The target is a bacterial RNA polymerase sigma factor 54 DNA-binding domain-containing protein: MPRSQEGLTELSSVAVREMIRKMVEEEDPNHPLKDQEIVGRLKAQNVELARRTVAKYRMELSIPSASRRKRLS

The starting binder is a nanobody: DVQLQASGGGSVQAGGSLRLSCVASQNISRLWFMGWYRQVPGSQRERVALIVDRFAIYAGSVEGRFTISRDNAKNSIYLQMNNLKPEDSAVYYCRADGRRAYWGQGTQVTVSS

The site is a largely helical surface where the target's greasy L11, M19, M23 and L33 lie among charged and polar residues, including E18, K22, E26, R41 and Q45. Residues are numbered sequentially along each chain, not by an antibody scheme. All structures and binding effects here are computed, not measured in a lab.

Each mutant is made from and compared with the reference, the best design so far.

We begin with W32R+Y58F+R100Y. In the binder's CDR1 loop, W32 rests against the target's M23, L33 and R41. Y58 in CDR2 has no steady partner, and R100 in CDR3 grazes target R41. Predicted binding goes down sharply. No reliable pose emerges, possibly because a charge replaces a ring on a greasy patch, though the replacements can't be separated.

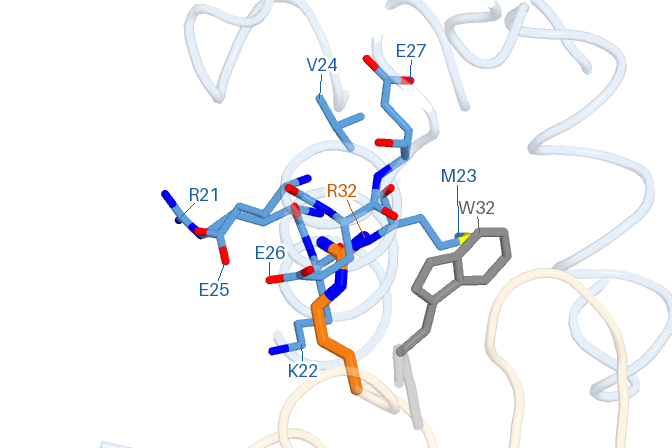
W32R overlaid on the reference pose near target K22, M23 and E26, with the old side chain gray, the new one orange and target residues blue. These views use one predicted model apiece and draw its polar contacts as dashes; the description keeps to bonds found in a majority of the models.

In L31M+F33W+I57V, CDR1's L31 brushes target K22, F33 covers target M19, M23 and Q45, and CDR2's I57 meets target L11 and A15. Think of this as a predicted upgrade, and all three replacements carry forward. M31 and W33 keep the same partners, while V57 meets target T9 and L11. Framework R47 gains a hydrogen bond to target Q45 as D97 loses one, and L50 eases off target M19. The larger ring at 33 may cover the methionines better, but its share isn't isolated.

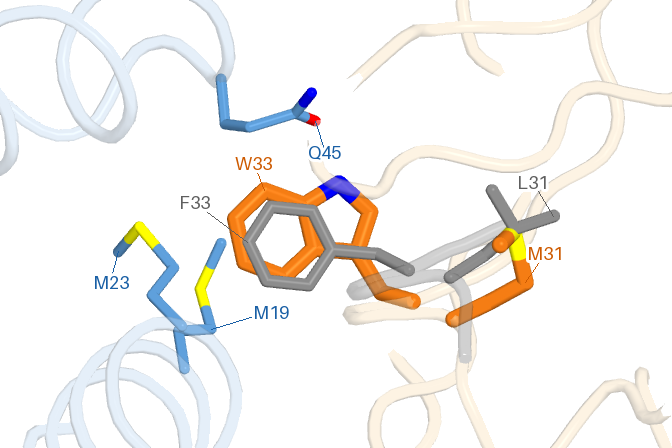
F33W and L31M, with target M19, M23 and Q45.

D53E+Y58V+R99K alters three polar contacts: CDR2's D53 forms a salt bridge with target K22, Y58 now pairs backbones with target T9, and CDR3's R99 hydrogen-bonds to the backbone of target E26 and E27. This mutant is expected to stick about as well as the reference, which stays. The bridge and a backbone bond to T9 survive. K99 drops the E26 and E27 bonds, so they may be dispensable, or their loss offset.

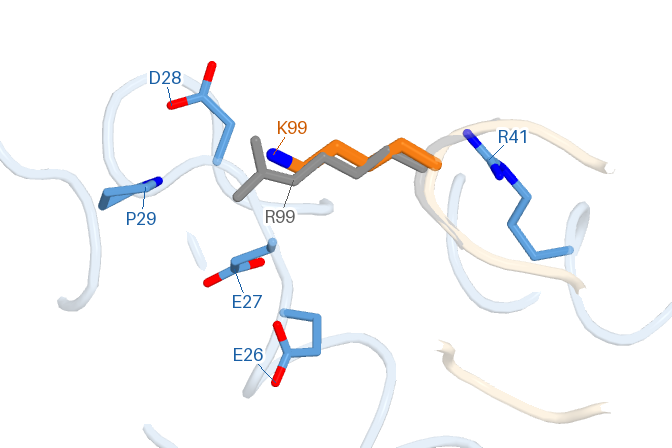
R99K beside target E26, E27, D28 and R41.

D97M replaces a CDR3 aspartate that only skims target Q45. Against this target, it is modelled as a far worse binder. Methionine adds no real contact, and R99's backbone loses its hydrogen bond to target R41. The contacts don't explain so large a drop, though an altered loop shape might.

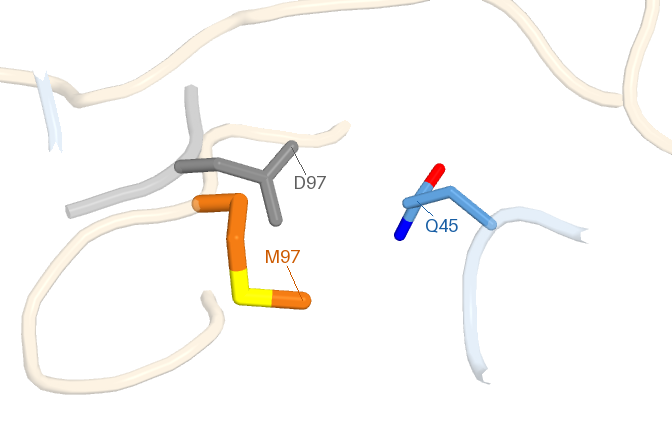
D97M beside target Q45.

V57A trims a side chain lying against target T9 and L11. The prediction leaves the binder about equally potent, and the reference stands. A57 still reaches L11, and F55 picks up target A15, so bulk at 57 seems unnecessary.

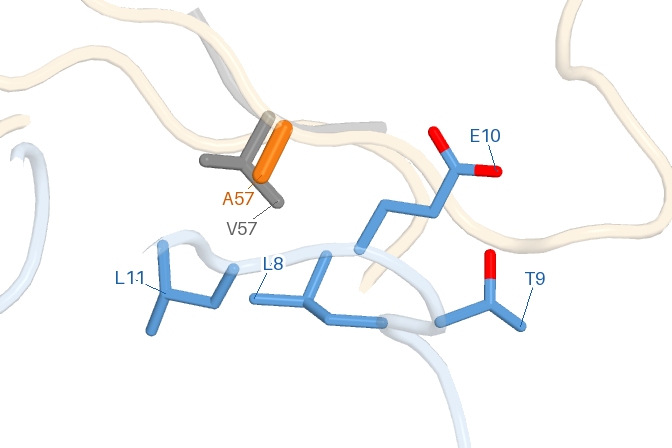
V57A near target T9 and L11.

W32L+W33I+D97Q changes both tryptophans, which together span target M19, K22, M23, E26, L33, R41 and Q45, plus the lightly engaged D97. Computed binding falls steeply, with no dependable pose. Leucine and isoleucine are still greasy, which hints that broad rings matter, although D97Q may contribute.

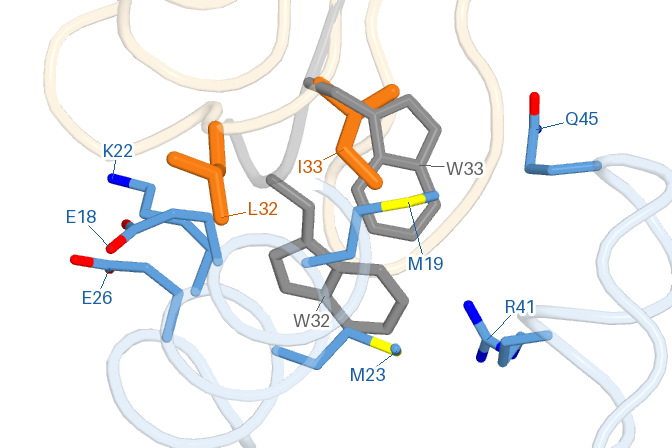
W32L and W33I overlaid on the reference pose, with target M19, M23 and R41.

W33F+A59S+D97Y shrinks the ring over target M19, M23 and Q45, and changes A59 and D97, which graze target T9 and Q45 respectively. Consider it a predicted downgrade. F33 keeps the same partners, S59 brushes target L8, and Y97 leans on target R41 and Q45. That new packing isn't enough, and the result fits a preference for tryptophan at 33 without proving one.

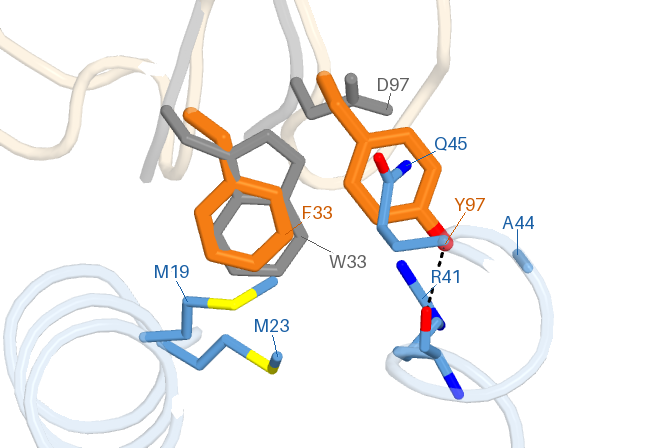
W33F and D97Y, with target M19, M23, R41 and Q45.

W33T+F55I+Y58F removes that same ring, along with CDR2's F55 ring on target V14 and E18 and the hydroxyl of Y58, whose backbone holds target T9. The binder bearing them is predicted to stick far worse than the reference. It can't be placed with confidence, plausibly because threonine is too small to cover the target's methionines.

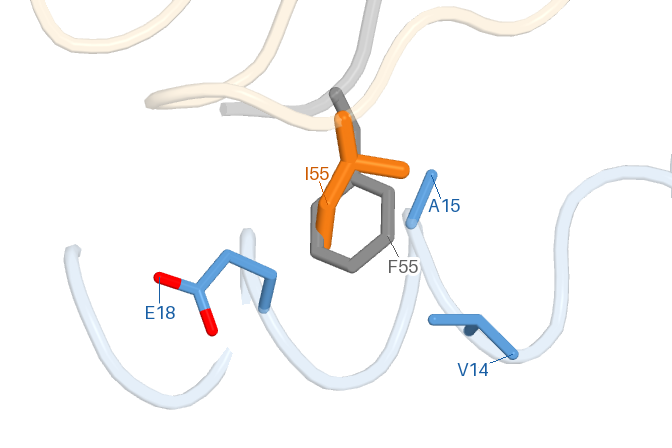
F55I beside target V14, A15 and E18.

F55N+Y58H+D97E revisits those two CDR2 contacts and lengthens the acid near target Q45. The mutant is computed to be about as good a binder as the reference, and isn't kept. N55 only skims target V14 and E18, H58 loses target T9, and E97 grazes target R41 and Q45. Apparently the old contacts at 55 and 58 carry little weight.

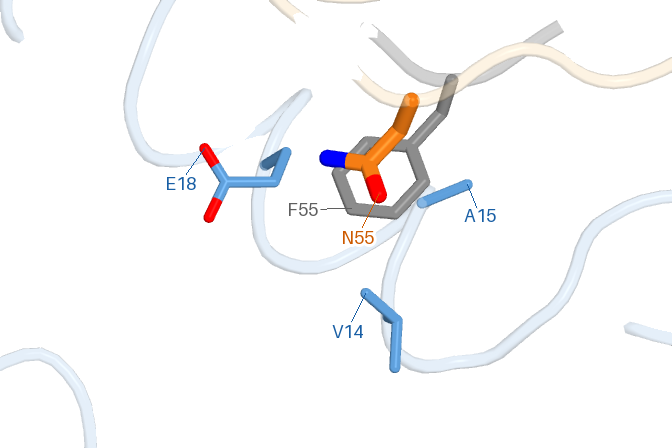
F55N beside target V14, A15 and E18.

V52G+D53P+V57I lies wholly in CDR2, where V52 touches target E18 and M19, D53 bridges to target K22, and V57 meets target T9 and L11. Modelling suggests it renders the binder far less potent. No trustworthy pose remains. Proline cannot make the salt bridge, and next to a flexible glycine it may reshape the loop.

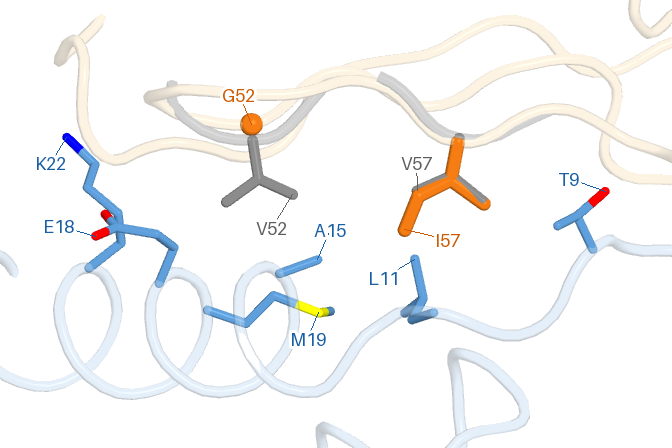
V57I and V52G overlaid on the reference pose, with target L11, E18 and M19.

W32R+D97G+R99K changes the ring on target M23 and L33, the acid near target Q45, and the arginine holding target E26 and E27. Predicted binding goes far down, and the pose is unresolved. R99K was tolerated in an earlier combination, so suspicion falls on W32R, D97G or both.

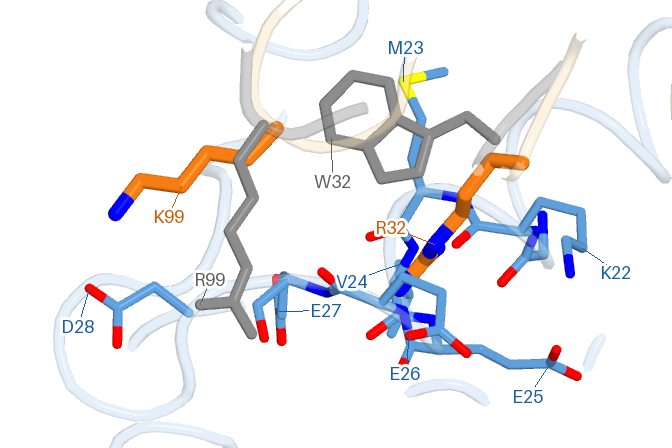
W32R and R99K overlaid on the reference pose, along target R21 through D28.

In R30M+V52H+F55Q, CDR1's R30 touches target E26, while V52 and F55 together cover target V14, E18 and M19. Think of it as a large predicted downgrade. There is no firm pose to inspect, but since position 55 has accepted a polar amide, crowding by H52 or the lost charge at 30 seems a likelier cause.

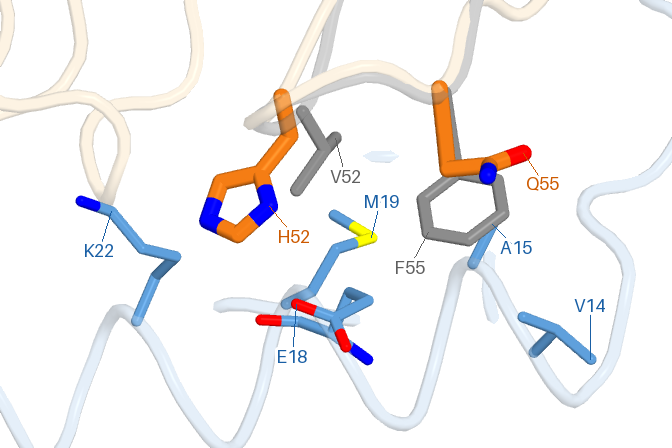
F55Q and V52H overlaid on the reference pose, with target V14, E18 and M19.

R99L removes the arginine that reaches along target E26, E27 and D28. This binder is expected to stick about as well as the reference, which is retained. L99 keeps only its backbone bond to target R41, suggesting that the arginine's side-chain contacts add little, perhaps because water serves those partners equally well.

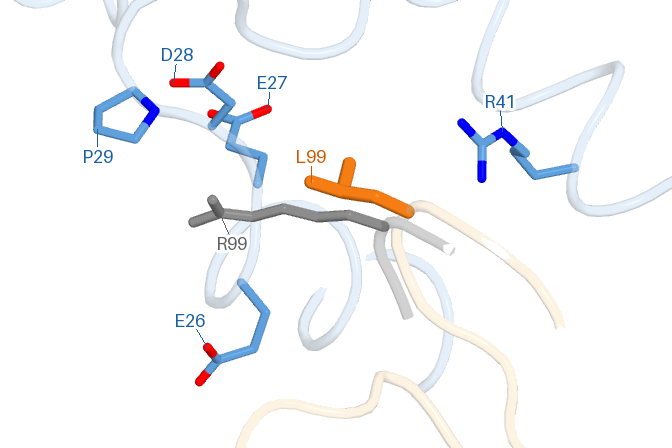
R99L beside target E26, E27, D28 and R41.

M31F+D53P+R99Y changes that arginine again, along with M31, which grazes target K22, and D53, which bridges to it. The mutant is modelled as a worse binder than the reference. F31 stays peripheral and Y99 engages target E27 and D28. P53 touches K22 without pairing charges, and V52 loses target M19, making proline the likeliest culprit.

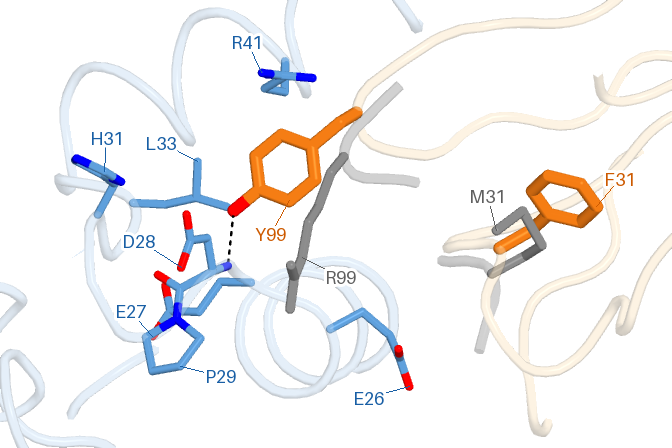
R99Y and M31F, with target E27, D28 and R41.

D53E, now alone, lengthens the acid that pairs with target K22 and sits near the like-charged target E18. It is predicted to make the binder more potent, and becomes the reference. E53 keeps the bridge and here avoids E18, so its longer reach may place the charge better. The gain comes despite losing R99's backbone bond to target R41, and may have been masked earlier by Y58V+R99K.

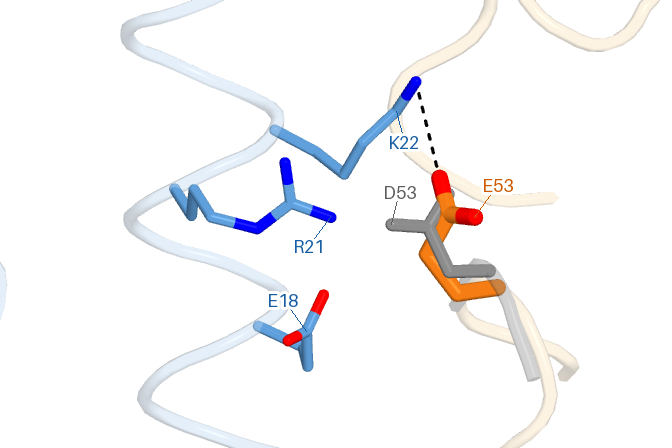
D53E among target E18, R21 and K22.

R30H+W32D+A56S changes R30, now salt-bridged to target E26, W32, spread across target K22, M23, E26, L33 and R41, and A56, which has no steady partner. Computed binding drops heavily, leaving no convincing pose. Aspartate probably leaves the greasy patch uncovered and repels E26, while histidine is a poor substitute in a salt bridge.

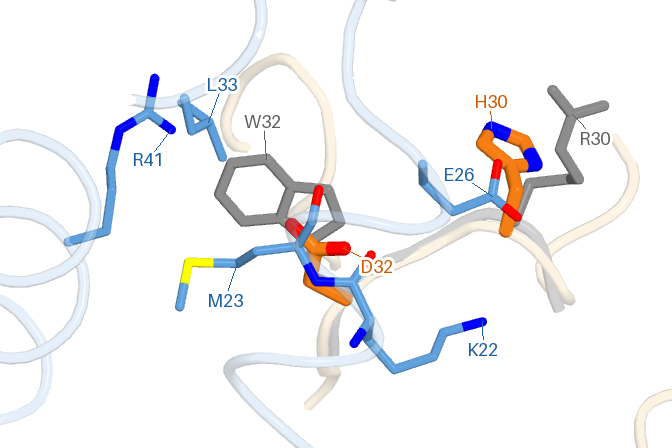
W32D and R30H overlaid on the reference pose, with target M23, E26 and L33.

L50F+V52G+Y58V redistributes bulk in CDR2. L50 barely reaches target M19 and Q45, V52 rests on target E18 and M19, and Y58 now just brushes target E6. Count this as a predicted upgrade, with all three carried forward. F50 settles against target L11, M19 and Q45, while G52 and V58 make no lasting contact. E53 adds a salt bridge to target R21 and R54 forms one with target E18, though some packing on target K22 and V14 is lost. The ring may fill spare space while glycine lets the loop adjust. Evidently V52G can be tolerated in this company.

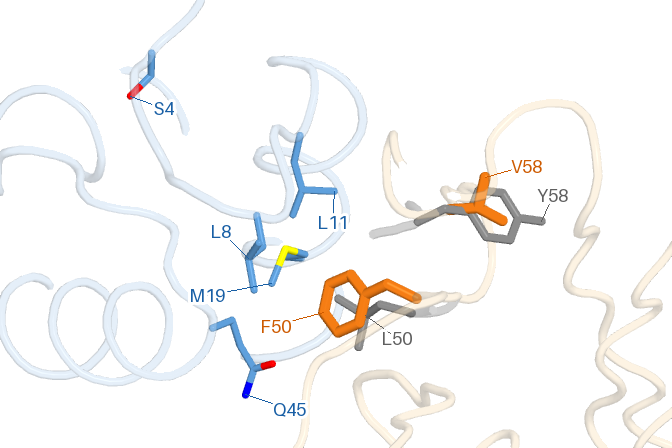
L50F and Y58V, with target L8, L11, M19 and Q45.

E53R+A59L+R95S reverses the charge that pairs with target R21 and K22, and changes A59 and CDR3's R95, which skim target L8 and Q45 respectively. The binder bearing them is predicted to stick far worse than the reference. No reliable pose is found, most plausibly because arginine turns attraction into repulsion, though the other replacements may contribute.

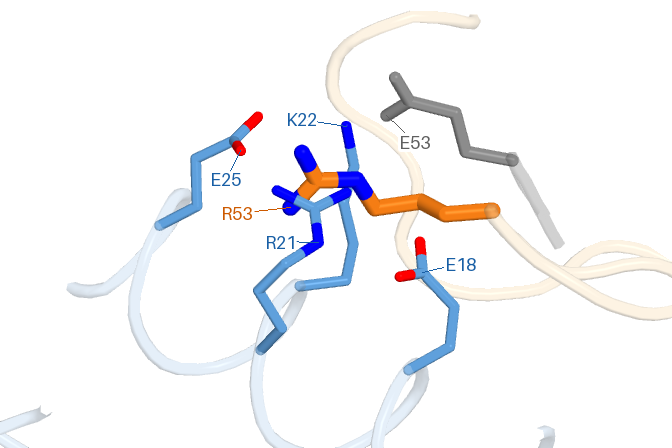
E53R overlaid on the reference pose, among target E18, R21, K22 and E25.

The best design overall carries L31M+F33W+L50F+V52G+D53E+I57V+Y58V and is predicted to bind far better than the start, with a confidently modelled interface: DVQLQASGGGSVQAGGSLRLSCVASQNISRMWWMGWYRQVPGSQRERVAFIGERFAVVAGSVEGRFTISRDNAKNSIYLQMNNLKPEDSAVYYCRADGRRAYWGQGTQVTVSS

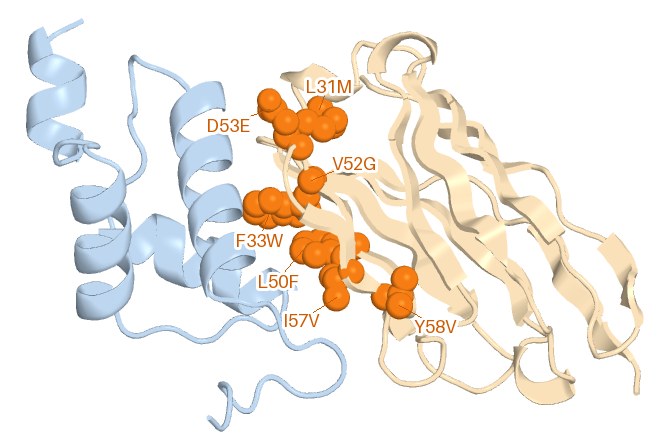
The final complex, with the target pale blue, the binder pale orange and side chains that differ from the start as orange spheres.

For this target, the predictions favor an aromatic core: binder W32 over target M23, L33 and R41, W33 over target M19, M23 and Q45, and F50 against target L11, M19 and Q45. Support for these rings comes from combined replacements, so their individual shares are uncertain. Beside the core, the predictions favor complementary charges, most clearly glutamate at binder position 53 facing target R21 and K22. The final model also pairs binder R54 with target E18, with glycine at 52 nearby.

Binder positions 55, 57, 58 and 99 look more forgiving. The changes to avoid are those that accompany predicted losses: smaller or charged side chains at 32, smaller ones at 33, proline or a positive charge at 53, and methionine at 97, a position that matters despite scarcely touching the target.